# Designing a minibinder for an HTH arsR-type domain

The target was the HTH arsR-type domain-containing protein from Ktedonospora formicarum.

Target sequence: MDRAARQLKALADPVRLHLLQILAQVHGTLCVSEVVKRCTLTQPTISWHLRILREVGLVGVTKQGRYAYYHVKAETLAQVRHQLLLLEQETQRVLENPS

Starting binder: GEEEEEEEELLPLNDDEMYETFFDLLEERMEREGISEEIGESYAQAFEGFSKNLPKDITKAELKKVVQPFLDLQSELRKLQ

In silico complex, binder last:
């Protein structure tokens, strides 16, 4: 629950959702300077939000040479979705079986 | 080893490495002082302007020496607002 709450909090930001979409649409990984070319955000803003996403496991990073390259961790998104699905299923179960 | 770590501290940073170093220090400060995510982002935006006055060949060691006073200043300015 605490981990899921931190992940949901990280997703609840329009800039971070935009960055996830940018990363999800490319084949492979991007460094920050490549992300800058795909949006109107500045490098420090992008770097800041990517670190927040990395801290909760929503993006992964691989260093290649002197640059860090980022990608979306689909398995983490699936874990968040699963937690929401569990809540939905429990709610439906209660509604279908009133006492 | 230790010798390799000191050599890396003395190498000129590229922009990615400069921001990575800055954000390592910013995150440490934010955790220690309970600085919110929103305020941390504003410090990062202010750092972009500040960084334009830094030498292009600034080393990690040199950057560490200027980032802490920079963050101190940001905190003082925030208290006045």
């Amino acid at each position: 629950m605490d981990r899921a709450a931190r992940q949901l909090k990280a997703l609840a930001d329009p800039v971070r959702l935009h960055l996830l979409q940018i990363l999800a649409q490319v084949h492979g990984t991007l460094c920050v300077s490549e992300v800058v070319k795909r949006c109107t955000l500045t490098q420090p803003t992008i770097s800041w939000h990517l670190r927040i996403l990395r801290e909760v496991g929503l993006v992964g990073v691989t260093k290649q040479g002197r640059y860090a390259y980022y990608h979306v961790k689909a398995e983490t998104l699936a874990q968040v979705r699963h937690q929401l699905l569990l809540l939905e299923q429990e709610t439906q179960r209660v509604l279908e079986n009133p006492s | 080893g230790e010798e390799e770590e000191e050599e890396e501290e003395l190498l000129p940073l590229n922009d990615d490495e400069m921001y990575e170093t800055f954000f390592d220090l910013l995150e440490e400060r934010m955790e220690r002082e309970g600085i919110s995510e929103e305020i941390g982002e504003s410090y990062a935006q202010a750092f972009e302007g500040f960084s334009k006055n830094l030498p292009k060949d600034i080393t990690k060691a040199e950057l560490k020496k200027v980032v802490q006073p920079f963050l101190d200043l940001q905190s003082e300015l925030r208290k006045l607002q």

All structures and outcomes here were computed rather than measured, and real binding may differ.

## Around the target's Trp48 and Arg66

The first design put phenylalanine in place of binder Glu27 and glutamine in place of Glu48. Glu27 had formed a salt bridge with target Arg51 but sat near the like-charged Glu55, while Glu48 touched target Pro44. The result was a better predicted binder and became the incumbent, the basis for further substitutions. Phe27 lay against target Trp48, Arg51 and Ile52, and Gln48 kept the proline contact. Trading repulsion for nonpolar packing probably helped, though neither substitution was tested alone.

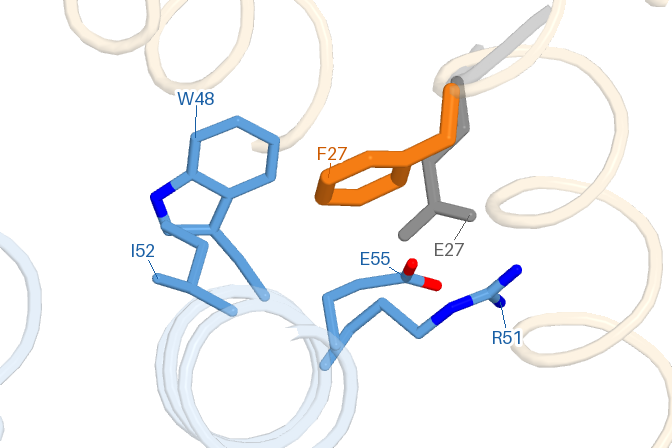
Phenylalanine (new, orange) in place of Glu27 (old, gray), with target Trp48, Arg51, Ile52 and Glu55 (blue). Only one of the repeated predictions is pictured each time, with dashes for its possible hydrogen bonds; the discussion ignores those that don't recur across predictions.

Next came leucine in place of Asn14, a loop residue hydrogen-bonded to the target's Arg66 backbone, and arginine in place of Glu41, which touched target Trp48. The pair was expected to hurt. Leu14 met target Arg66 and Tyr67 without that bond, and binder Leu26 and Met30 left the tryptophan. Either loss could have mattered.

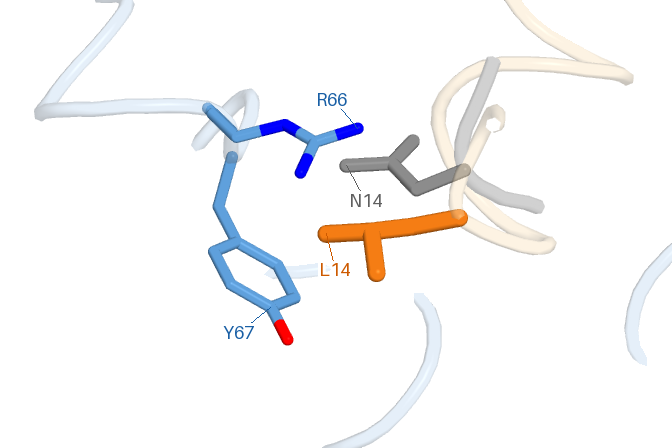
Leucine in place of Asn14, beside target Arg66 and Tyr67.

Lysine in place of Glu17 and arginine in place of Phe27 altered, respectively, a salt bridge to target Arg66 and the packing around target Trp48. This design was far inferior by the score, with no reliable placement on the target. Positive charges facing the target's Arg66 and Arg51 may have been repelled.

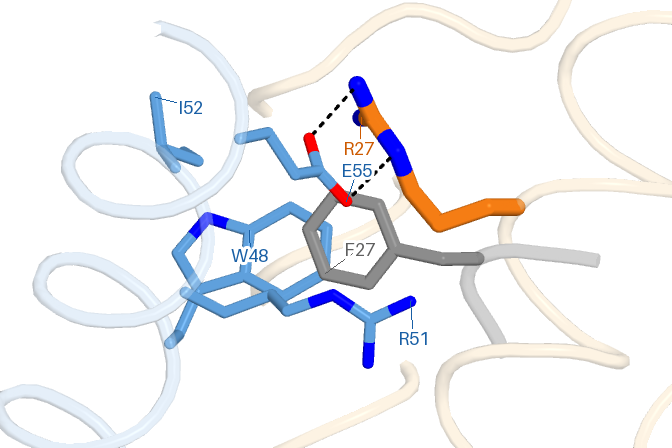
Arginine in place of Phe27, with target Trp48, Arg51, Ile52 and Glu55.

Another design combined serine in place of Leu13, histidine in place of Glu17 and aspartate in place of Glu41. Leu13 had grazed target Arg66, Glu17 had paired with it, and Glu41 had touched target Trp48. Predicted binding weakened sharply. The complex was too uncertain to interpret, though losing the salt bridge was a plausible cause.

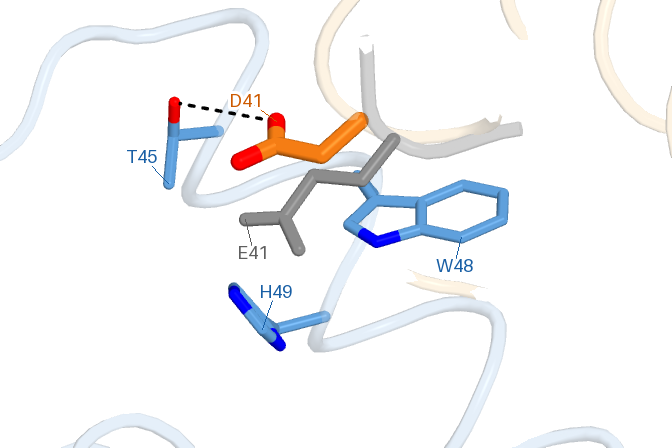
Aspartate in place of Glu41, near target Thr45, Trp48 and His49.

## The binder's second helix and the preceding loop

Leucine in place of Phe23 changed a side chain resting on target Ser47 and Trp48. It was predicted to strengthen binding and was carried forward. Leu23 kept both contacts and added packing and a backbone hydrogen bond with target Arg51, while binder Asp16 regained a hydrogen bond to target Gln43. The smaller residue perhaps let this helix settle better.

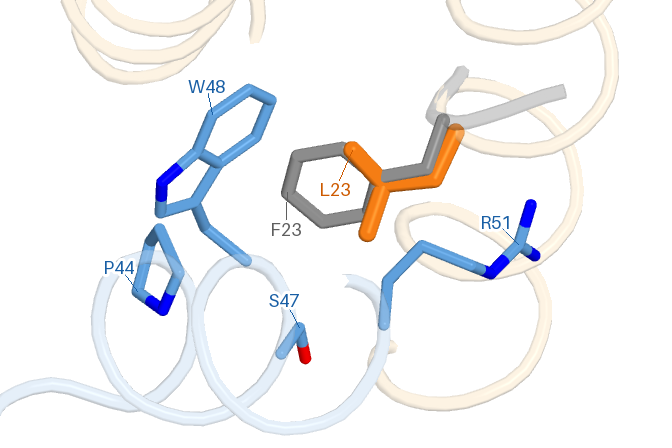
Leucine in place of Phe23, with target Pro44, Ser47, Trp48 and Arg51.

Glutamine in place of Asp16, which contacted target Gln43 and Tyr67, was paired with phenylalanine in place of Leu23, which lay on target Ser47, Trp48 and Arg51. This was a poorer predicted binder. Gln16 reached target Val32 and the Ala68 backbone, but position 23 lost its hydrogen bond, and binder Glu8 its salt bridge to target Lys63. Those losses may have outweighed the gains.

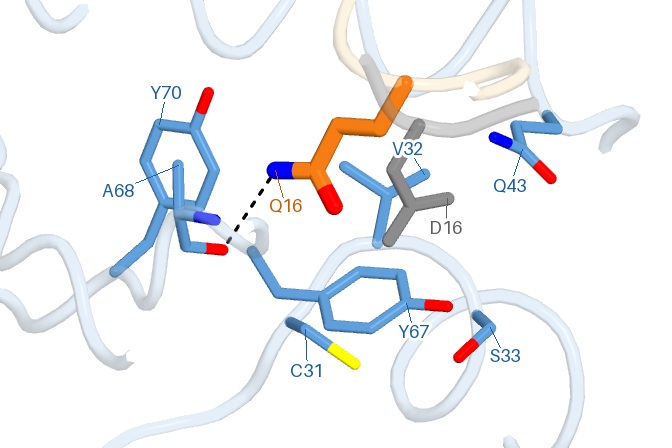
Glutamine in place of Asp16, near target Val32, Gln43, Tyr67 and Ala68.

Alanine went in place of both Glu17, the partner of target Arg66, and Phe27, which lay against target Trp48, Arg51 and Glu55. The change was expected to hurt greatly, and no dependable complex emerged. Since no charge was added, simply removing these side chains appeared costly.

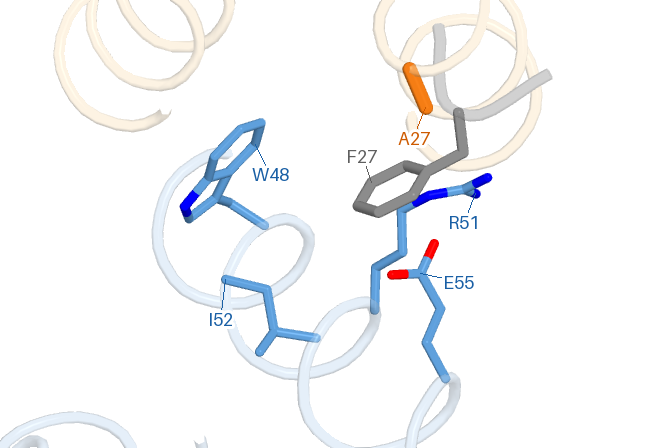
Alanine in place of Phe27, with target Trp48, Arg51, Ile52 and Glu55.

Valine in place of Pro12, serine in place of Asn14 and glutamine in place of Asp16 came together. Pro12 had made a backbone hydrogen bond to target Arg66, the other two had touched target Tyr67, and Asp16 had bonded to target Gln43. Superior by the score, this became the incumbent. Val12 kept the backbone bond, Ser14 made little contact, and Gln16 rested on target Val32 and Gln43. Binder Tyr19 and Glu20 both gained contact with target Ser47, suggesting that the substitutions jointly reseated the helix.

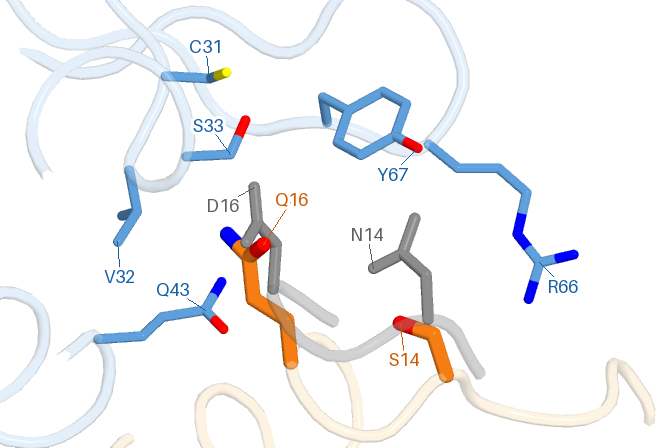
Glutamine in place of Asp16 and serine in place of Asn14, near target Val32, Gln43, Arg66 and Tyr67.

The following design had tryptophan in place of both Glu17 and Phe27, and threonine in place of Leu23. The glutamate had paired with target Arg66, and the others had flanked target Trp48. It was inferior by the score. Thr23 and Trp27 retained their neighbors, but Trp17 only brushed the target and binder Val12 lost its backbone bond, pointing to a looser hold on target Arg66.

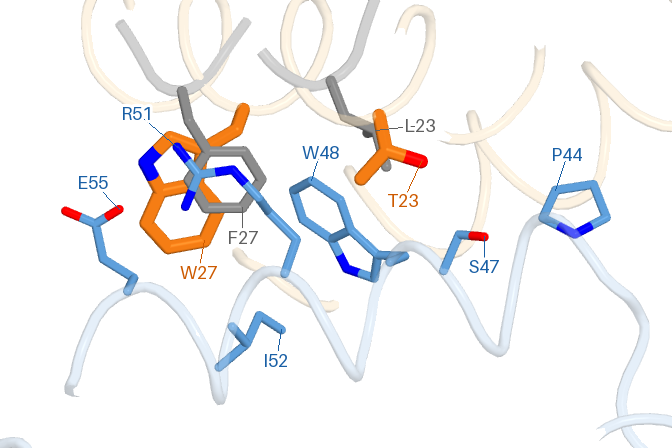
Tryptophan in place of Phe27 and threonine in place of Leu23, with target Ser47, Trp48, Arg51 and Ile52.

Proline in place of Val12 and aspartate in place of Gln16 revisited the backbone link to target Arg66 and the packing on target Val32 and Gln43. A much poorer predicted binder resulted. The link survived and Asp16 bonded to target Gln43, but the Val32 contact disappeared, as did binder Glu20's bond to target Ser47. The helix's new seating had perhaps been undone.

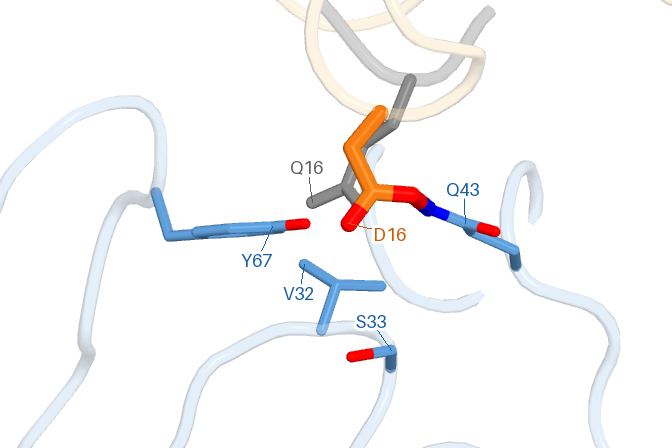
Aspartate in place of Gln16, near target Val32, Ser33, Gln43 and Tyr67.

Glutamate was then tried in place of both Gln16, beside target Val32 and Gln43, and Phe27, beside target Trp48, Arg51 and Glu55. Binding was predicted to weaken greatly. Glu16 turned toward target Tyr67 and Ala68. Glu27 paired with target Arg51, but that apparently could not offset the lost packing and renewed repulsion from target Glu55.

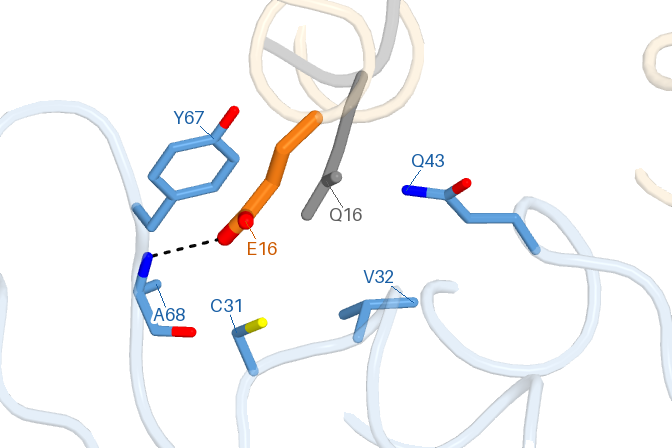
Glutamate in place of Gln16, near target Val32, Gln43, Tyr67 and Ala68.

Alanine in place of Val12, backbone-bonded to target Arg66, accompanied glutamine in place of Asp24, salt-bridged to target Arg51. By the score, this was far inferior. Ala12 preserved its bond, whereas Gln24 scarcely reached its arginine, making the missing charge pair the likelier cause.

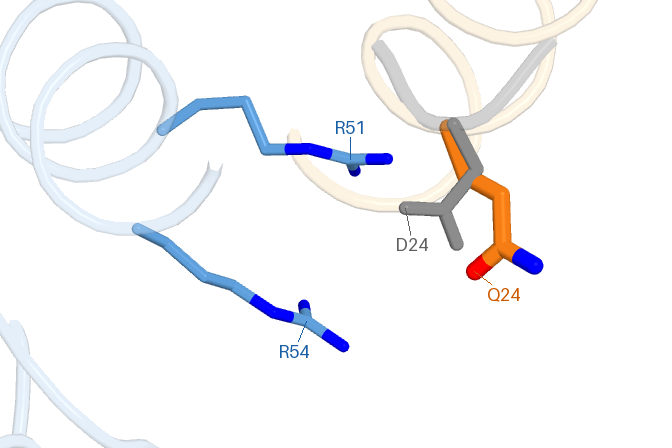
Glutamine in place of Asp24, with target Arg51 and Arg54.

## Along the target helix from Gln43 to Ile52

One design placed aspartate in place of Val12, at the link to target Arg66, and phenylalanine in place of Gly40, which skimmed target Trp48. The combination was expected to hurt badly and gave no trustworthy arrangement. Without contacts, the effects of added charge and added bulk remained unclear.

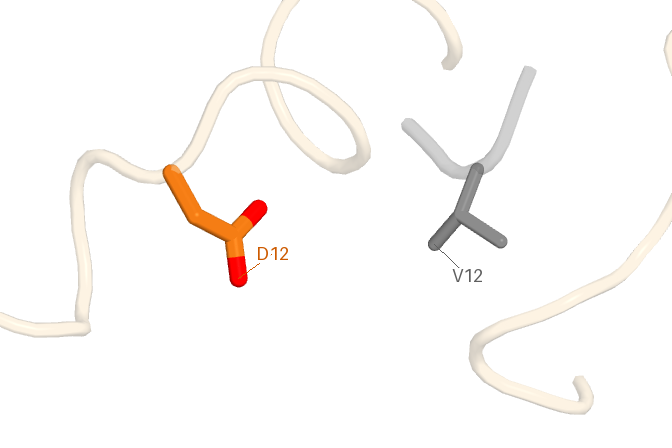
Aspartate in place of Val12, overlaid on the incumbent's pose, with no target residue near enough to draw.

Methionine in place of Glu20, hydrogen-bonded to target Ser47, came with aspartate in place of Glu41, a neighbor of target Trp48. This was a far poorer predicted binder. Asp41 still met the tryptophan, but Met20 lay on target Ala68, and binder Gln16 and Tyr19 each lost a contact. Glu20's polar tip may have helped align the helix.

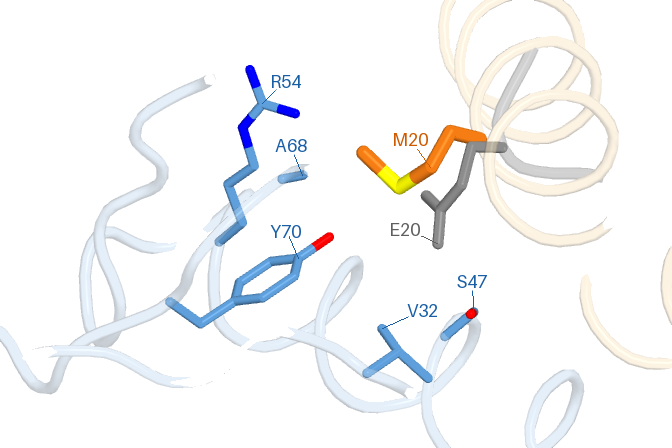
Methionine in place of Glu20, near target Ser47, Ala68 and Tyr70.

Phenylalanine in place of Leu23, which touched target Ser47 and Trp48, was next tested alone. It was predicted to weaken binding markedly. The ring reached target Arg51, but binder Tyr19 and Glu20 lost target Ser47, and binder Gln16 lost target Gln43. In this setting, the extra bulk seemingly displaced the helix.

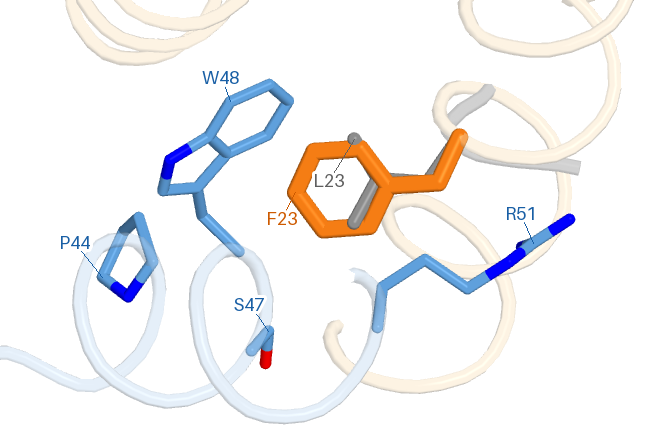
Phenylalanine in place of Leu23, with target Pro44, Ser47, Trp48 and Arg51.

Glutamate in place of Tyr19 changed a residue lying across target Pro44 and Ser47. The design was inferior by the score. Glu19 touched only the proline, and binder Glu20 switched from the serine to target Arg54 and Tyr70. A broad, uncharged ring probably suited this surface better.

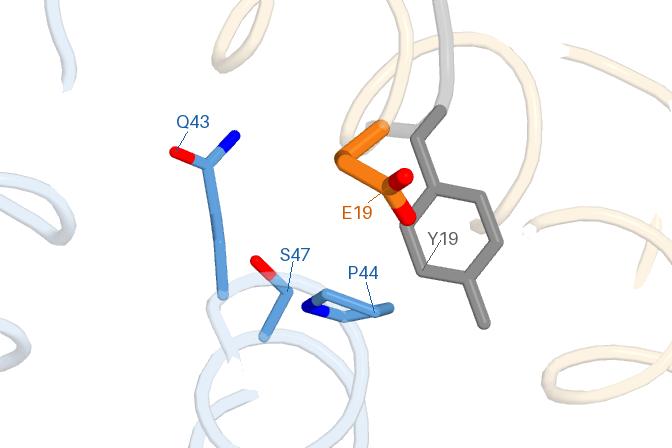
Glutamate in place of Tyr19, beside target Gln43, Pro44 and Ser47.

Leucine in place of Ala44, which touched target Trp48 from the binder's third helix, was combined with tyrosine in place of Leu73, a fourth-helix residue without consistent target contact. The pair was expected to help and entered the incumbent. Leu44 stayed on the tryptophan, now joined by binder Leu26. Binder Phe27 reached target Ile52, and binder Glu20 paired with target Arg51. Fuller packing was a likely reason, although Tyr73, still off the interface, could have acted indirectly.

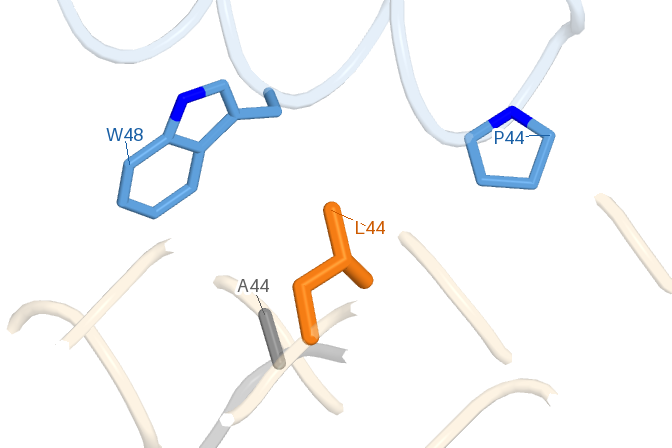
Leucine in place of Ala44, beside target Pro44 and Trp48.

On this incumbent, phenylalanine went in place of Leu23, still against target Ser47 and Trp48. Predicted binding was essentially unchanged, and leucine stayed. Phe23 again reached target Arg51, while binder Gln16 lost target Gln43 and binder Glu20 lost target Ser47. These familiar shifts did not explain why the ring was now tolerated.

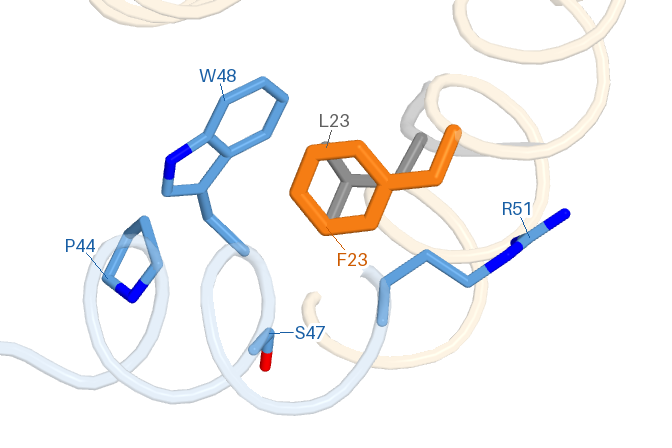
Phenylalanine in place of Leu23, among target Pro44, Ser47, Trp48 and Arg51.

## The whole interface

The best design carried Val12, Ser14, Gln16, Leu23, Phe27, Leu44, Gln48 and Tyr73. It was a far better predicted binder than the start, with a confidently modelled interface.

Final binder: GEEEEEEEELLVLSDQEMYETFLDLLFERMEREGISEEIGESYLQAFQGFSKNLPKDITKAELKKVVQPFLDYQSELRKLQ

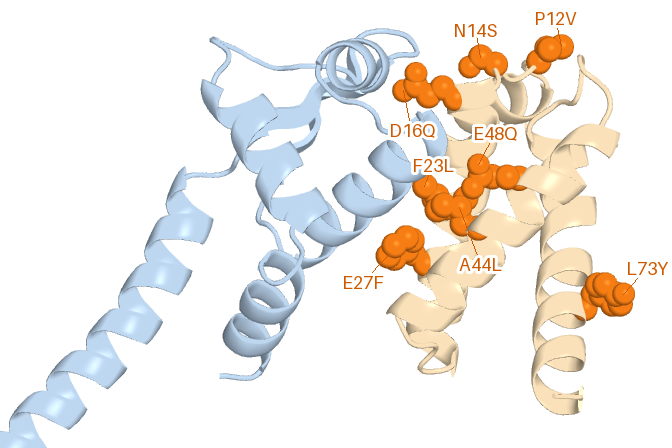
The final complex, with the target pale blue, the binder pale orange and substituted side chains as orange spheres.

The predictions favored surrounding target Trp48 with nonpolar side chains: binder Leu23, Leu26, Phe27, Met30 and Leu44. Around that patch, they favored acids facing basic residues, especially binder Glu17 at target Arg66 and binder Glu20 and Asp24 at target Arg51. Binder Glu8 and Glu37 added salt bridges to target Lys63 and Arg16. Uncharged Gln16 and Tyr19 suited the target's Gln43 and Pro44, while binder Val12 held target Arg66 through a backbone bond.

The predictions disfavored removing the acids at binder positions 17, 20 and 24, placing charge at 12, 16, 19 or 27, and shrinking Phe27 to alanine, although most of that evidence came from combined substitutions. At position 23, leucine was the safer choice, since phenylalanine ranged from very costly to neutral depending on the rest of the binder.